Student: What is the target?

Tutor: It is a LuxR-type helix-turn-helix domain-containing protein from an unclassified Acidobacteriota bacterium, and the sequence may cover just one domain. The site is mostly helical, with adjoining loops, and mixes basic side chains with hydrophobic ones.

Student: Here is the target sequence: MERNQPGALNLESVTRKFRLTKRETETVKLLLQDLSTKQIASRMDISPNTAKAFLRSVMIKVGAENRTGIIARLLQASKAMNGEGLL

And here is the starting antibody Fv, numbered sequentially along each chain: VH: QVQLVQSGAEVKKPGSSVKVSCKASGGSIEYDFIGWVRQAPGQGLEWVGSVVAQNGKANYARKFQGRVTITADKSSNIAYMELTSLRFEDTAVYYCARINPDSDEPVTSSDDGFTLVWGQGTTVTVSS VL: QSALTQPPSASGSPGQSVTISCTGTYNDDDDEIDISWYQQHAGKVPKLMIFENKRRPSGVPDRFSGSKSGNTASLTVSGLQAEDEADYYCSSIDATDFVWVFGGGTKLTVL

Co-folded model of the target and the binder:
């Protein structure tokens, strides 16, 4: 199962932790595929300006200063949750 | 559904200050953008400024820079706009508006884009 | 900040189509500028009619349509009805810093 792979990001738990909406979660999934803002917008059938709004909302919720920081915060949260599961 | 209720009408003298409140109900404004827009009698809509309630970061129209302070208290769910050194041309209806790219809530203005909710407006009259 | 220019007035007879223009000066990539359109009846709060240049919110009739080409956005009202008489504003909002720009407004008269 993918959750048993080393370093796997538990997106369901992380989106719940940070209270991400469906559209914000969709944005994060595409960001994790290394898509640009314009590519994210195209895949979600929204304008680039709207995609920027979802990215900014995610940054605020996870406490990141830029889009690279989003990934770092999600990984940090996933690691902490894995450590709590060892208890 | 989120609703915005603004404080009541105000009559002020030139040189004084006014502080208009905008209370949200039906949801938290913590991650929202609260914008303020005014409309002088017989005139168009004019942006005054905006704030993100979560971190208090505000942005103001250049015309109002130095005279306006926009804040939000996420614990009480109230945003404020304070305008100082009032002039006769500041006579207007002042609107607050909530802007949120959240797709999980029923939207009043959009199904899958920004949600946009207007307050009812607060009339500020600057008169001698 | 960018400016949005609208004609001050427009008119049409019932059943006709009327198009209101909104011309902007854009200092960045044009595909990142979204135009919204608001309808305002006298004494009422503005109502969003079009967002993302051409999309309609739920509850807005399909006789309201928007488009954008280059630096000019357009709102078209087809099958004009008496209740369409109102002021119409184009607007843009930058989703990263929430700078919010309005056009000067167009008074639509139904003859």
């Amino acid at each position: 199962m993918e959750r048993n792979q080393p370093g796997a990001l538990n997106l369901e738990s992380v989106t719940r932790k940070f209270r991400l909406t469906k559209r914000e979660t969709e944005t994060v999934k595409l960001l994790l595929q290394d898509l640009s803002t314009k590519q994210i917008a195209s895949r979600m059938d929204i304008s680039p300006n709207t995609a920027k709004a979802f990215l900014r909302s995610v940054m605020i919720k996870v406490g990141a200063e830029n889009r690279t920081g989003i990934i770092a915060r999600l990984l940090q949260a996933s690691k902490a949750m894995n450590g709590e599961g060892l208890l | 559904q989120v609703q915005l209720v603004q404080s009541g009408a105000e009559v002020k003298k030139p040189g004084s200050s006014v502080k208009v409140s905008c209370k949200a109900s039906g949801g938290s404004i913590e991650y929202d953008f609260i914008g303020w827009v005014r409309q002088a009698p017989g005139q168009g809509l004019e942006w005054v400024g905006s704030v993100v309630a979560q971190n208090g970061k505000a942005n103001y129209a250049r015309k109002f820079q130095g005279r306006v302070t926009i804040t939000a208290d996420k614990s009480s769910n109230i945003a404020y706009m304070e305008l100082t050194s009032l002039r006769f041309e500041d006579t207007a209806v002042y609107y607050c508006a909530r802007i949120n790219p959240d797709s999980d809530e029923p939207v009043t203005s959009s199904d899958d884009g920004f949600t946009l909710v207007w307050g009812q407006g607060t009339t500020v009259t600057v008169s001698s | 900040q960018s400016a949005l220019t609208q004609p001050p007035s427009a008119s049409g007879s019932p059943g006709q189509s009327v198009t209101i223009s909104c011309t902007g000066t854009y200092n960045d990539d044009d595909d990142e500028i979204d135009i919204s359109w608001y309808q305002q009846h006298a004494g009422k709060v503005p109502k969003l009619m079009i967002f993302e240049n051409k999309r309609r919110p739920s509850g807005v009739p399909d006789r309201f349509s928007g488009s954008k080409s280059g630096n000019t956005a357009s709102l078209t009202v087809s099958g004009l009805q008496a209740e369409d008489e109102a002021d119409y504003y184009c607007s843009s909002i930058d989703a990263t810093d929430f700078v919010w720009v309005f056009g000067g407004g167009t008074k639509l008269t139904v003859l």

How should I read the results?

Tutor: Every structure and binding outcome here is computed, and none has been checked by experiment. Each variant is compared with the parent sequence, the best design up to that point.

Student: Heavy-chain Ser103 grazes target Thr21 and Arg23, and light-chain Arg55 hydrogen-bonds to the backbone of target Asp45. Should Ser103Glu/Arg55Trp go into the affinity-maturation round?

Tutor: No; it is predicted to undermine binding, so the parent stays. The variant has no reliable placement on the target. Losing the arginine's hydrogen bond could matter, but the two mutations cannot be judged separately.

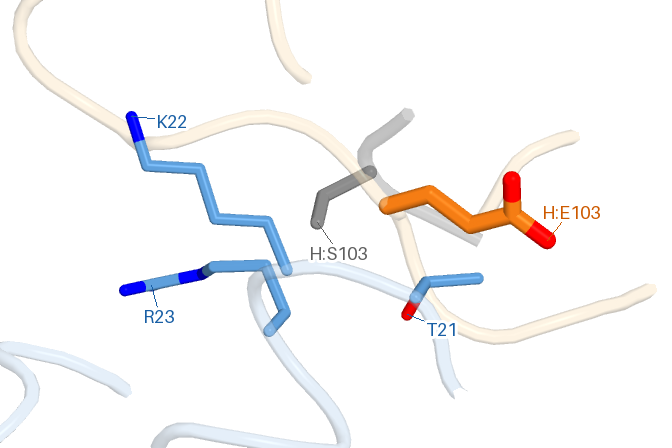
Heavy-chain Ser103Glu near target Thr21, Lys22 and Arg23, with the old side chain gray, the new one orange and target residues blue. The close-ups each come from a single predicted structure, whose polar contacts are dashed; the description keeps to bonds found in a majority of the models.

Student: Light-chain Thr96, in CDR-L3, rests against target Lys52, and its backbone hydrogen-bonds to target Arg56. How would you describe the impact of Thr96Asp on binding?

Tutor: Positive, according to the prediction, and this becomes the parent sequence. Asp96 forms a salt bridge with Lys52. Pairing that positive charge apparently outweighs losing the backbone hydrogen bond.

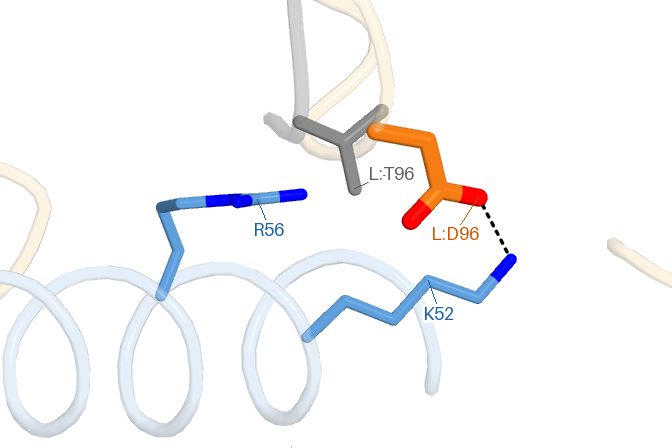
Light-chain Thr96Asp with target Lys52 and Arg56.

Student: Heavy-chain Tyr31 lies against target Ile60 and Lys61, and light-chain Asp96 has that salt bridge. Could Tyr31Phe/Asp96Glu weaken the interaction?

Tutor: Unlikely; predicted binding stays similar, and the parent is kept. Phe31 keeps both contacts, suggesting the hydroxyl is dispensable. Glu96 trades the salt bridge for packing on Lys52 and a backbone hydrogen bond to Arg56. Meanwhile, light-chain Glu32 pairs with Lys52 and touches target Pro48, which may compensate.

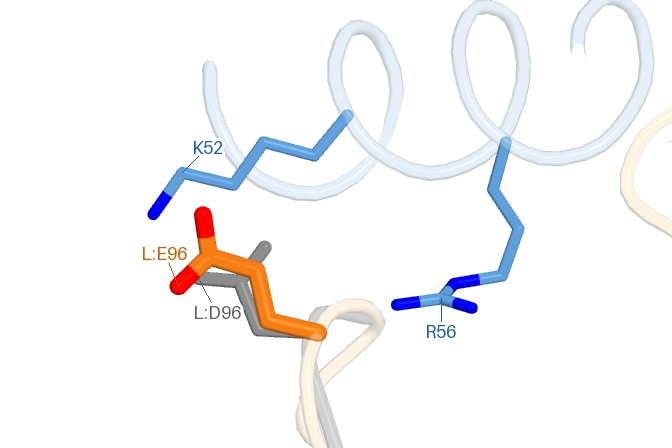
Light-chain Asp96Glu with target Lys52 and Arg56.

Student: With heavy-chain Tyr31 still against target Ile60 and Lys61, is Tyr31Glu likely to be harmful to binding?

Tutor: Yes, it is predicted to be very harmful, and we drop it. No dependable binding geometry emerges. An acid beside a lysine sounds attractive, but the ring probably supplies nonpolar packing against Ile60 and the hydrocarbon part of Lys61 that glutamate cannot replace.

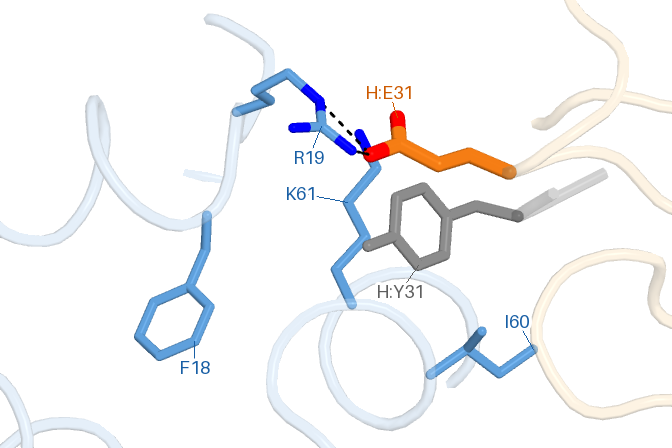
Heavy-chain Tyr31Glu with target Phe18, Arg19, Ile60 and Lys61.

Student: Light-chain Ala95 nestles against target Asn49, Lys52 and Ala53, with a backbone hydrogen bond to Asn49. Assess whether heavy-chain Tyr31Phe with light-chain Ala95Asp damages binding.

Tutor: It does; predicted binding suffers badly, so the parent stands. The complex cannot be placed with confidence. Since Phe31 is tolerated in the earlier pair, suspicion falls on Asp95, perhaps too large and polar for this snug spot, though it is never tested alone.

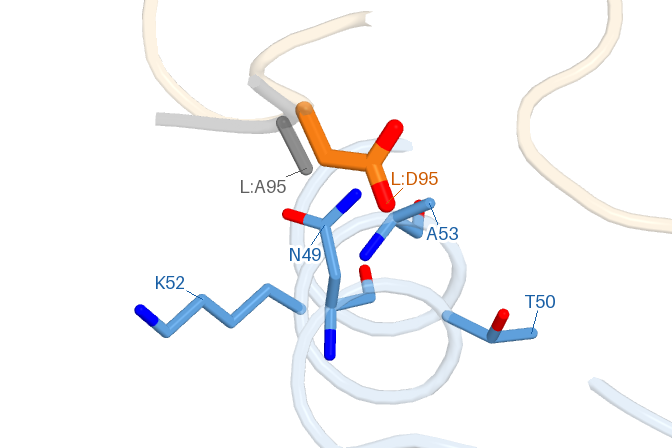
Light-chain Ala95Asp laid onto the earlier design's pose, with target Asn49, Thr50, Lys52 and Ala53.

Student: Light-chain Ile93 hydrogen-bonds to target Asn49 through its backbone. Should Ile93Leu go forward?

Tutor: It is optional; predicted binding seems unaffected, and the parent keeps isoleucine. Leu93 makes the same bond. A backbone contact plausibly cares little which of two similar side chains is attached.

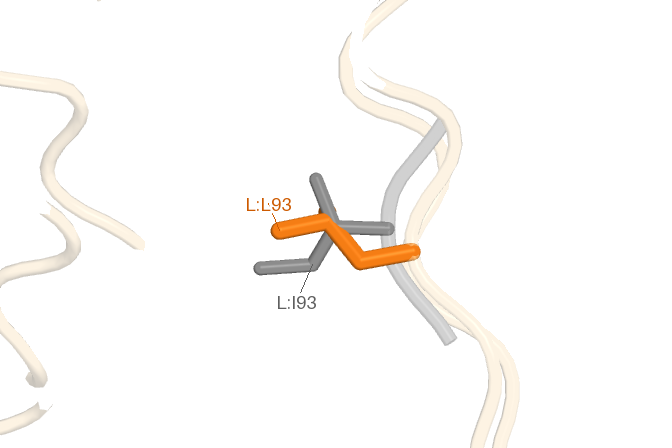
Light-chain Ile93Leu, with no target residue close enough to draw.

Student: Heavy-chain Asp102, in CDR-H3, touches target Phe54. What impact does Asp102Trp have?

Tutor: A negative one in the prediction, so aspartate stays. The variant's position on the target becomes uncertain. Although an aromatic ring might seem to suit Phe54, tryptophan may be too bulky here, and it removes a negative charge near target Arg23.

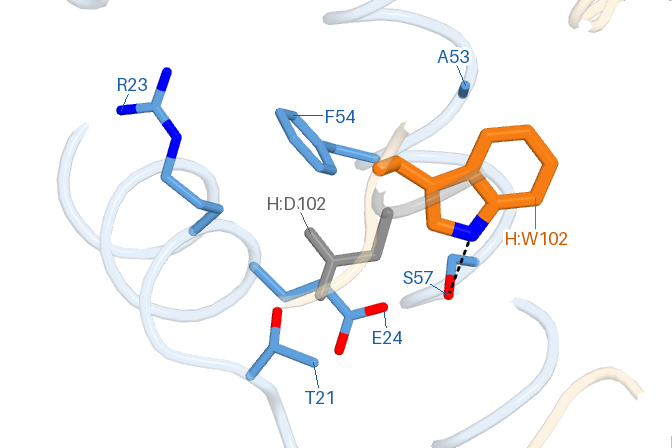
Heavy-chain Asp102Trp with target Thr21, Arg23, Glu24, Ala53, Phe54 and Ser57.

Student: Heavy-chain Gly113, also in CDR-H3, makes no consistent target contact. Could Gly113Tyr weaken the interaction?

Tutor: Unlikely; it is expected to strengthen it, and this is the new parent. Tyr113 packs against target Arg23, Ile46, Thr50 and Phe54, apparently covering a largely nonpolar patch that glycine leaves unused. The pose also shifts. Light-chain Glu52 gains packing on target Ile46 and a hydrogen bond to target Ser47, while light-chain Glu32 bridges to target Lys52.

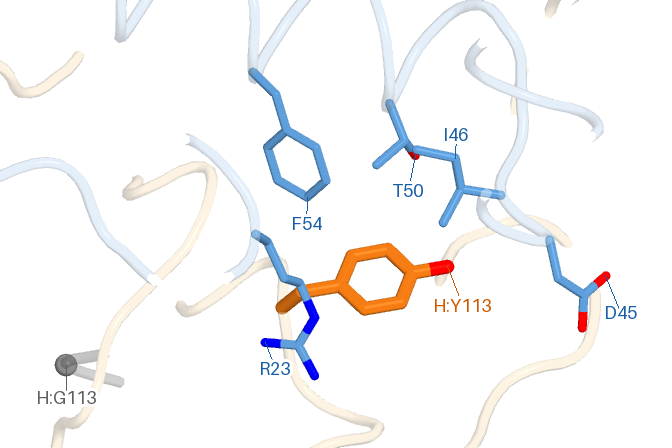
Heavy-chain Gly113Tyr, with the old binder laid onto the new pose, beside target Arg23, Asp45, Ile46, Thr50 and Phe54.

Student: Heavy-chain Gln54, in CDR-H2, leans on target Ile60. Is Gln54Arg likely to be harmful?

Tutor: No, it is predicted to be neutral, and the parent is unchanged. Arg54 keeps the packing and adds a hydrogen bond to the Ile60 backbone. That bond alone seems worth little, perhaps because water competes for it.

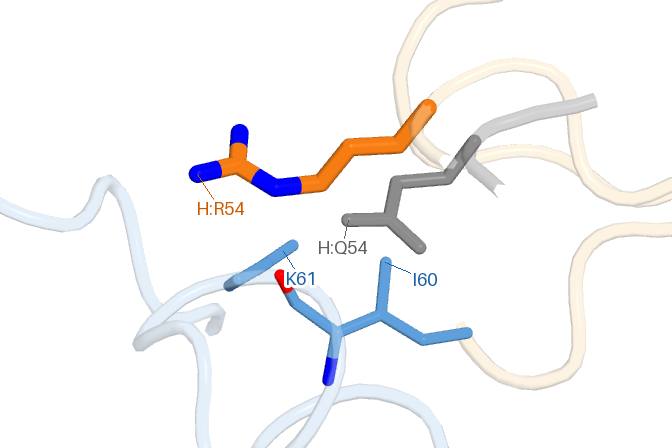
Heavy-chain Gln54Arg with target Ile60 and Lys61.

Student: Light-chain Asp29, in CDR-L1, has no lasting contact with the target. Assess whether Asp29Ile damages binding.

Tutor: It doesn't; computed binding is stable, and the parent keeps Asp29. Isoleucine also stays clear of the target, which probably explains the tolerance. Elsewhere, heavy-chain Asp104 picks up a contact with target Thr21, without evident benefit.

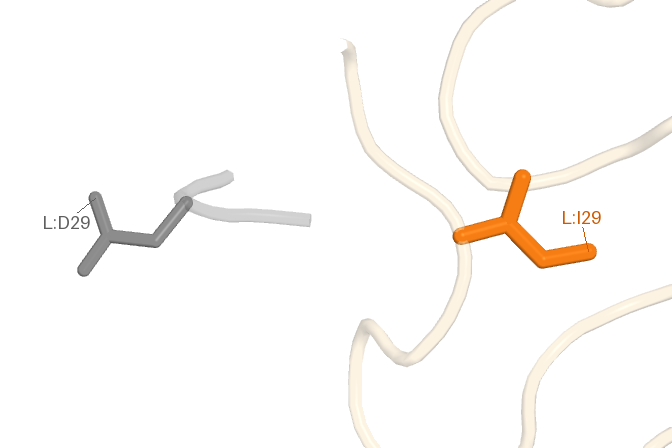
Light-chain Asp29Ile, with the old binder laid onto the new pose and no target residue close enough to draw.

Student: Light-chain Asp96 both packs against target Lys52 and forms a salt bridge with it. Should Asp96Leu go into the maturation round?

Tutor: No; it is predicted to weaken binding. Leu96 touches Lys52 and makes a backbone hydrogen bond to target Arg56, just as threonine does. Both neutral residues fare worse than aspartate, which suggests that the negative charge matters more than packing.

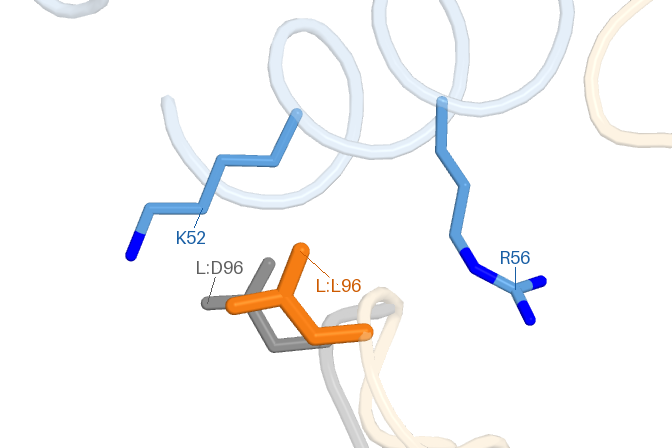
Light-chain Asp96Leu with target Lys52 and Arg56.

Student: Light-chain Ile33 does not regularly touch the target. How would you describe the impact of Ile33Gln?

Tutor: Negligible, going by the prediction, so the parent remains. Gln33 does not engage the target either. A salt bridge between heavy-chain Asp102 and target Arg23 disappears, suggesting that this pairing is not essential by itself.

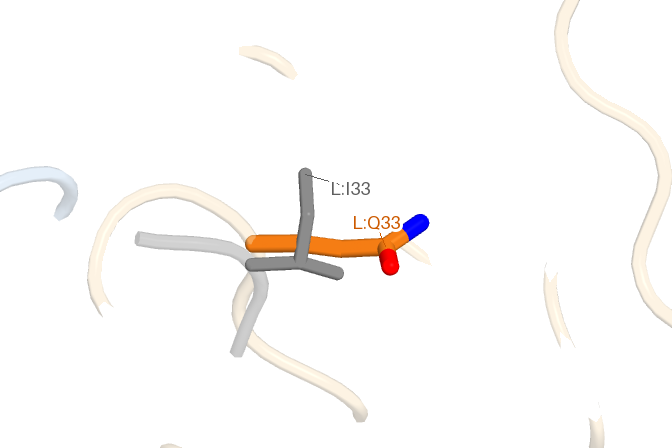
Light-chain Ile33Gln, with no target residue close enough to draw.

Student: Heavy-chain Gln54 rests on target Ile60, while neighboring Asn55 makes no stable contact. Could Gln54Arg/Asn55Leu weaken the interaction?

Tutor: Unlikely; the modelled interaction is stronger, and both mutations enter the parent sequence. Arg54 again packs on Ile60 and hydrogen-bonds to its backbone, and Leu55 now packs on it too. Because Gln54Arg alone is neutral, the gain probably comes from leucine burying more hydrophobic surface, though it may need the arginine beside it.

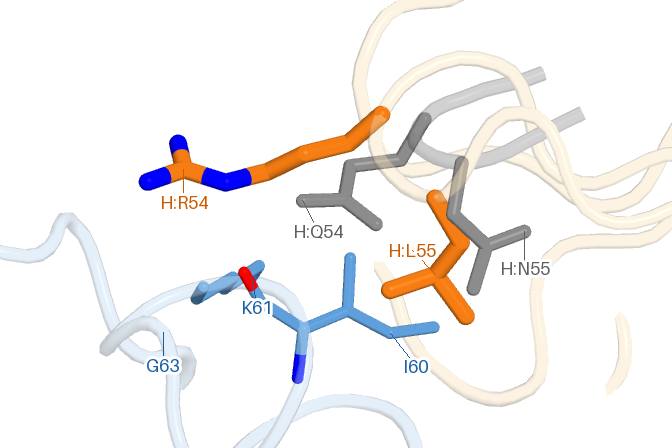
Heavy-chain Gln54Arg/Asn55Leu with target Ile60, Lys61 and Gly63.

Student: Heavy-chain Tyr113 sits against target Arg23, Ile46, Thr50 and Phe54. Is the reversion Tyr113Gly likely to be harmful?

Tutor: Yes, severely so in the prediction, and tyrosine stays. Glycine loses all that packing, and light-chain Glu52 loses its contact with Ile46 and a hydrogen bond to target Ser47. The ring appears both to anchor the binder and to position nearby contacts.

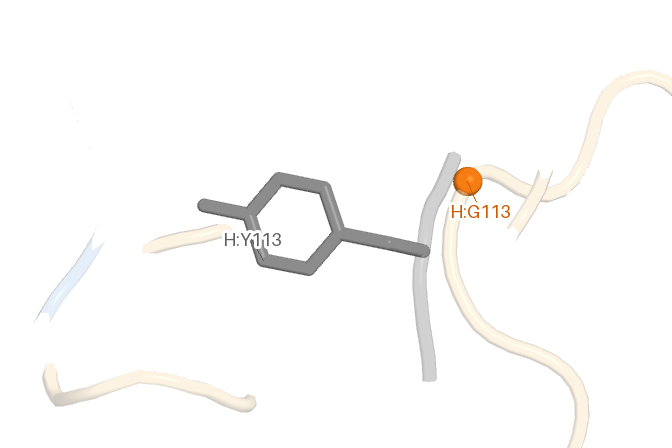
Heavy-chain Tyr113Gly, with the old binder laid onto the new pose and no target residue close enough to draw.

Student: Heavy-chain Val52 touches target Ile60, and light-chain Asp30 has no persistent contact. Assess whether Val52Leu/Asp30Gln damages binding.

Tutor: It does; predicted binding drops sharply, and neither mutation is kept. Leu52 still touches Ile60 and Gln30 remains out of contact, so the contacts do not explain the loss, and neither mutation can be singled out.

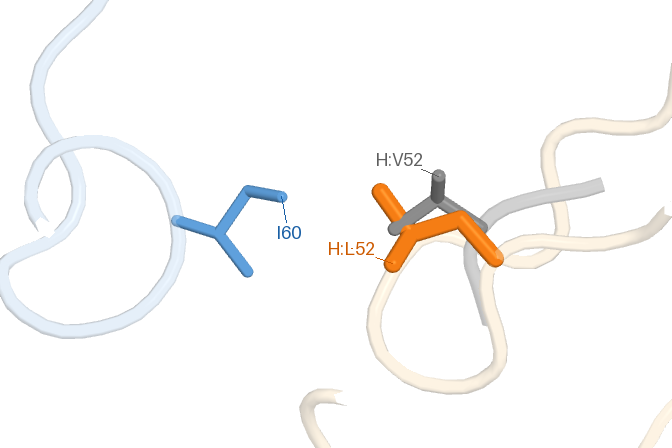
Heavy-chain Val52Leu with target Ile60.

Student: Heavy-chain Tyr31 still packs against target Ile60 and Lys61. Should Tyr31Asp go forward?

Tutor: No; it is expected to undermine binding greatly. Asp31 touches Lys61 but no longer reaches Ile60. Heavy-chain Arg54 loses its hydrogen bond to the Ile60 backbone, and light-chain Glu52 loses one to target Ser47. As with glutamate, an acid seems a poor substitute for the ring.

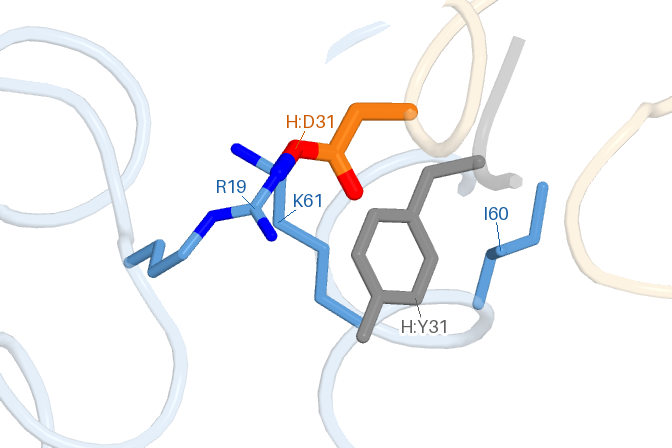
Heavy-chain Tyr31Asp with target Arg19, Ile60 and Lys61.

Student: Which design comes out best overall?

Tutor: The one carrying heavy-chain Gln54Arg/Asn55Leu/Gly113Tyr and light-chain Thr96Asp. It is predicted to bind far better than the start, with moderate confidence in the modelled interface. Its sequence is: VH: QVQLVQSGAEVKKPGSSVKVSCKASGGSIEYDFIGWVRQAPGQGLEWVGSVVARLGKANYARKFQGRVTITADKSSNIAYMELTSLRFEDTAVYYCARINPDSDEPVTSSDDYFTLVWGQGTTVTVSS VL: QSALTQPPSASGSPGQSVTISCTGTYNDDDDEIDISWYQQHAGKVPKLMIFENKRRPSGVPDRFSGSKSGNTASLTVSGLQAEDEADYYCSSIDADDFVWVFGGGTKLTVL

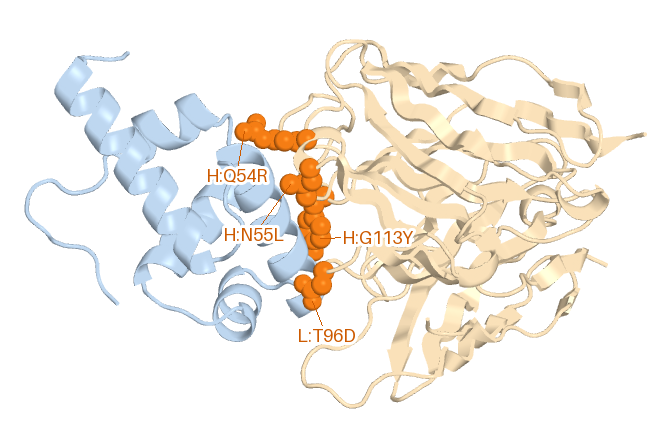
The whole final complex, with the target pale blue, the binder pale orange and side chains that differ from the start shown as orange spheres.

Student: So what does this target want from a binder?

Tutor: The predictions favor covering two nonpolar patches. Heavy-chain Tyr113 lays an aromatic ring against target Arg23, Ile46, Thr50 and Phe54. Around target Ile60, they favor a ring at heavy-chain 31, with heavy-chain Val52, Arg54 and Leu55 packed alongside.

They also favor an acid, light-chain Asp96, facing target Lys52. Polar contacts complete the modelled interface: heavy-chain Asp102 meets target Thr21 and Arg23, light-chain Asp34 and Glu52 meet target Ser47, and the backbones of light-chain Ile93 and Ala95 meet target Asn49.

They disfavor acids at heavy-chain 31, tryptophan at heavy-chain 102, glycine at heavy-chain 113 and the neutral residues tried at light-chain 96. Light-chain 95 is probably best kept small. A nearby lysine is not reason enough to add an acid, especially at the cost of hydrophobic packing.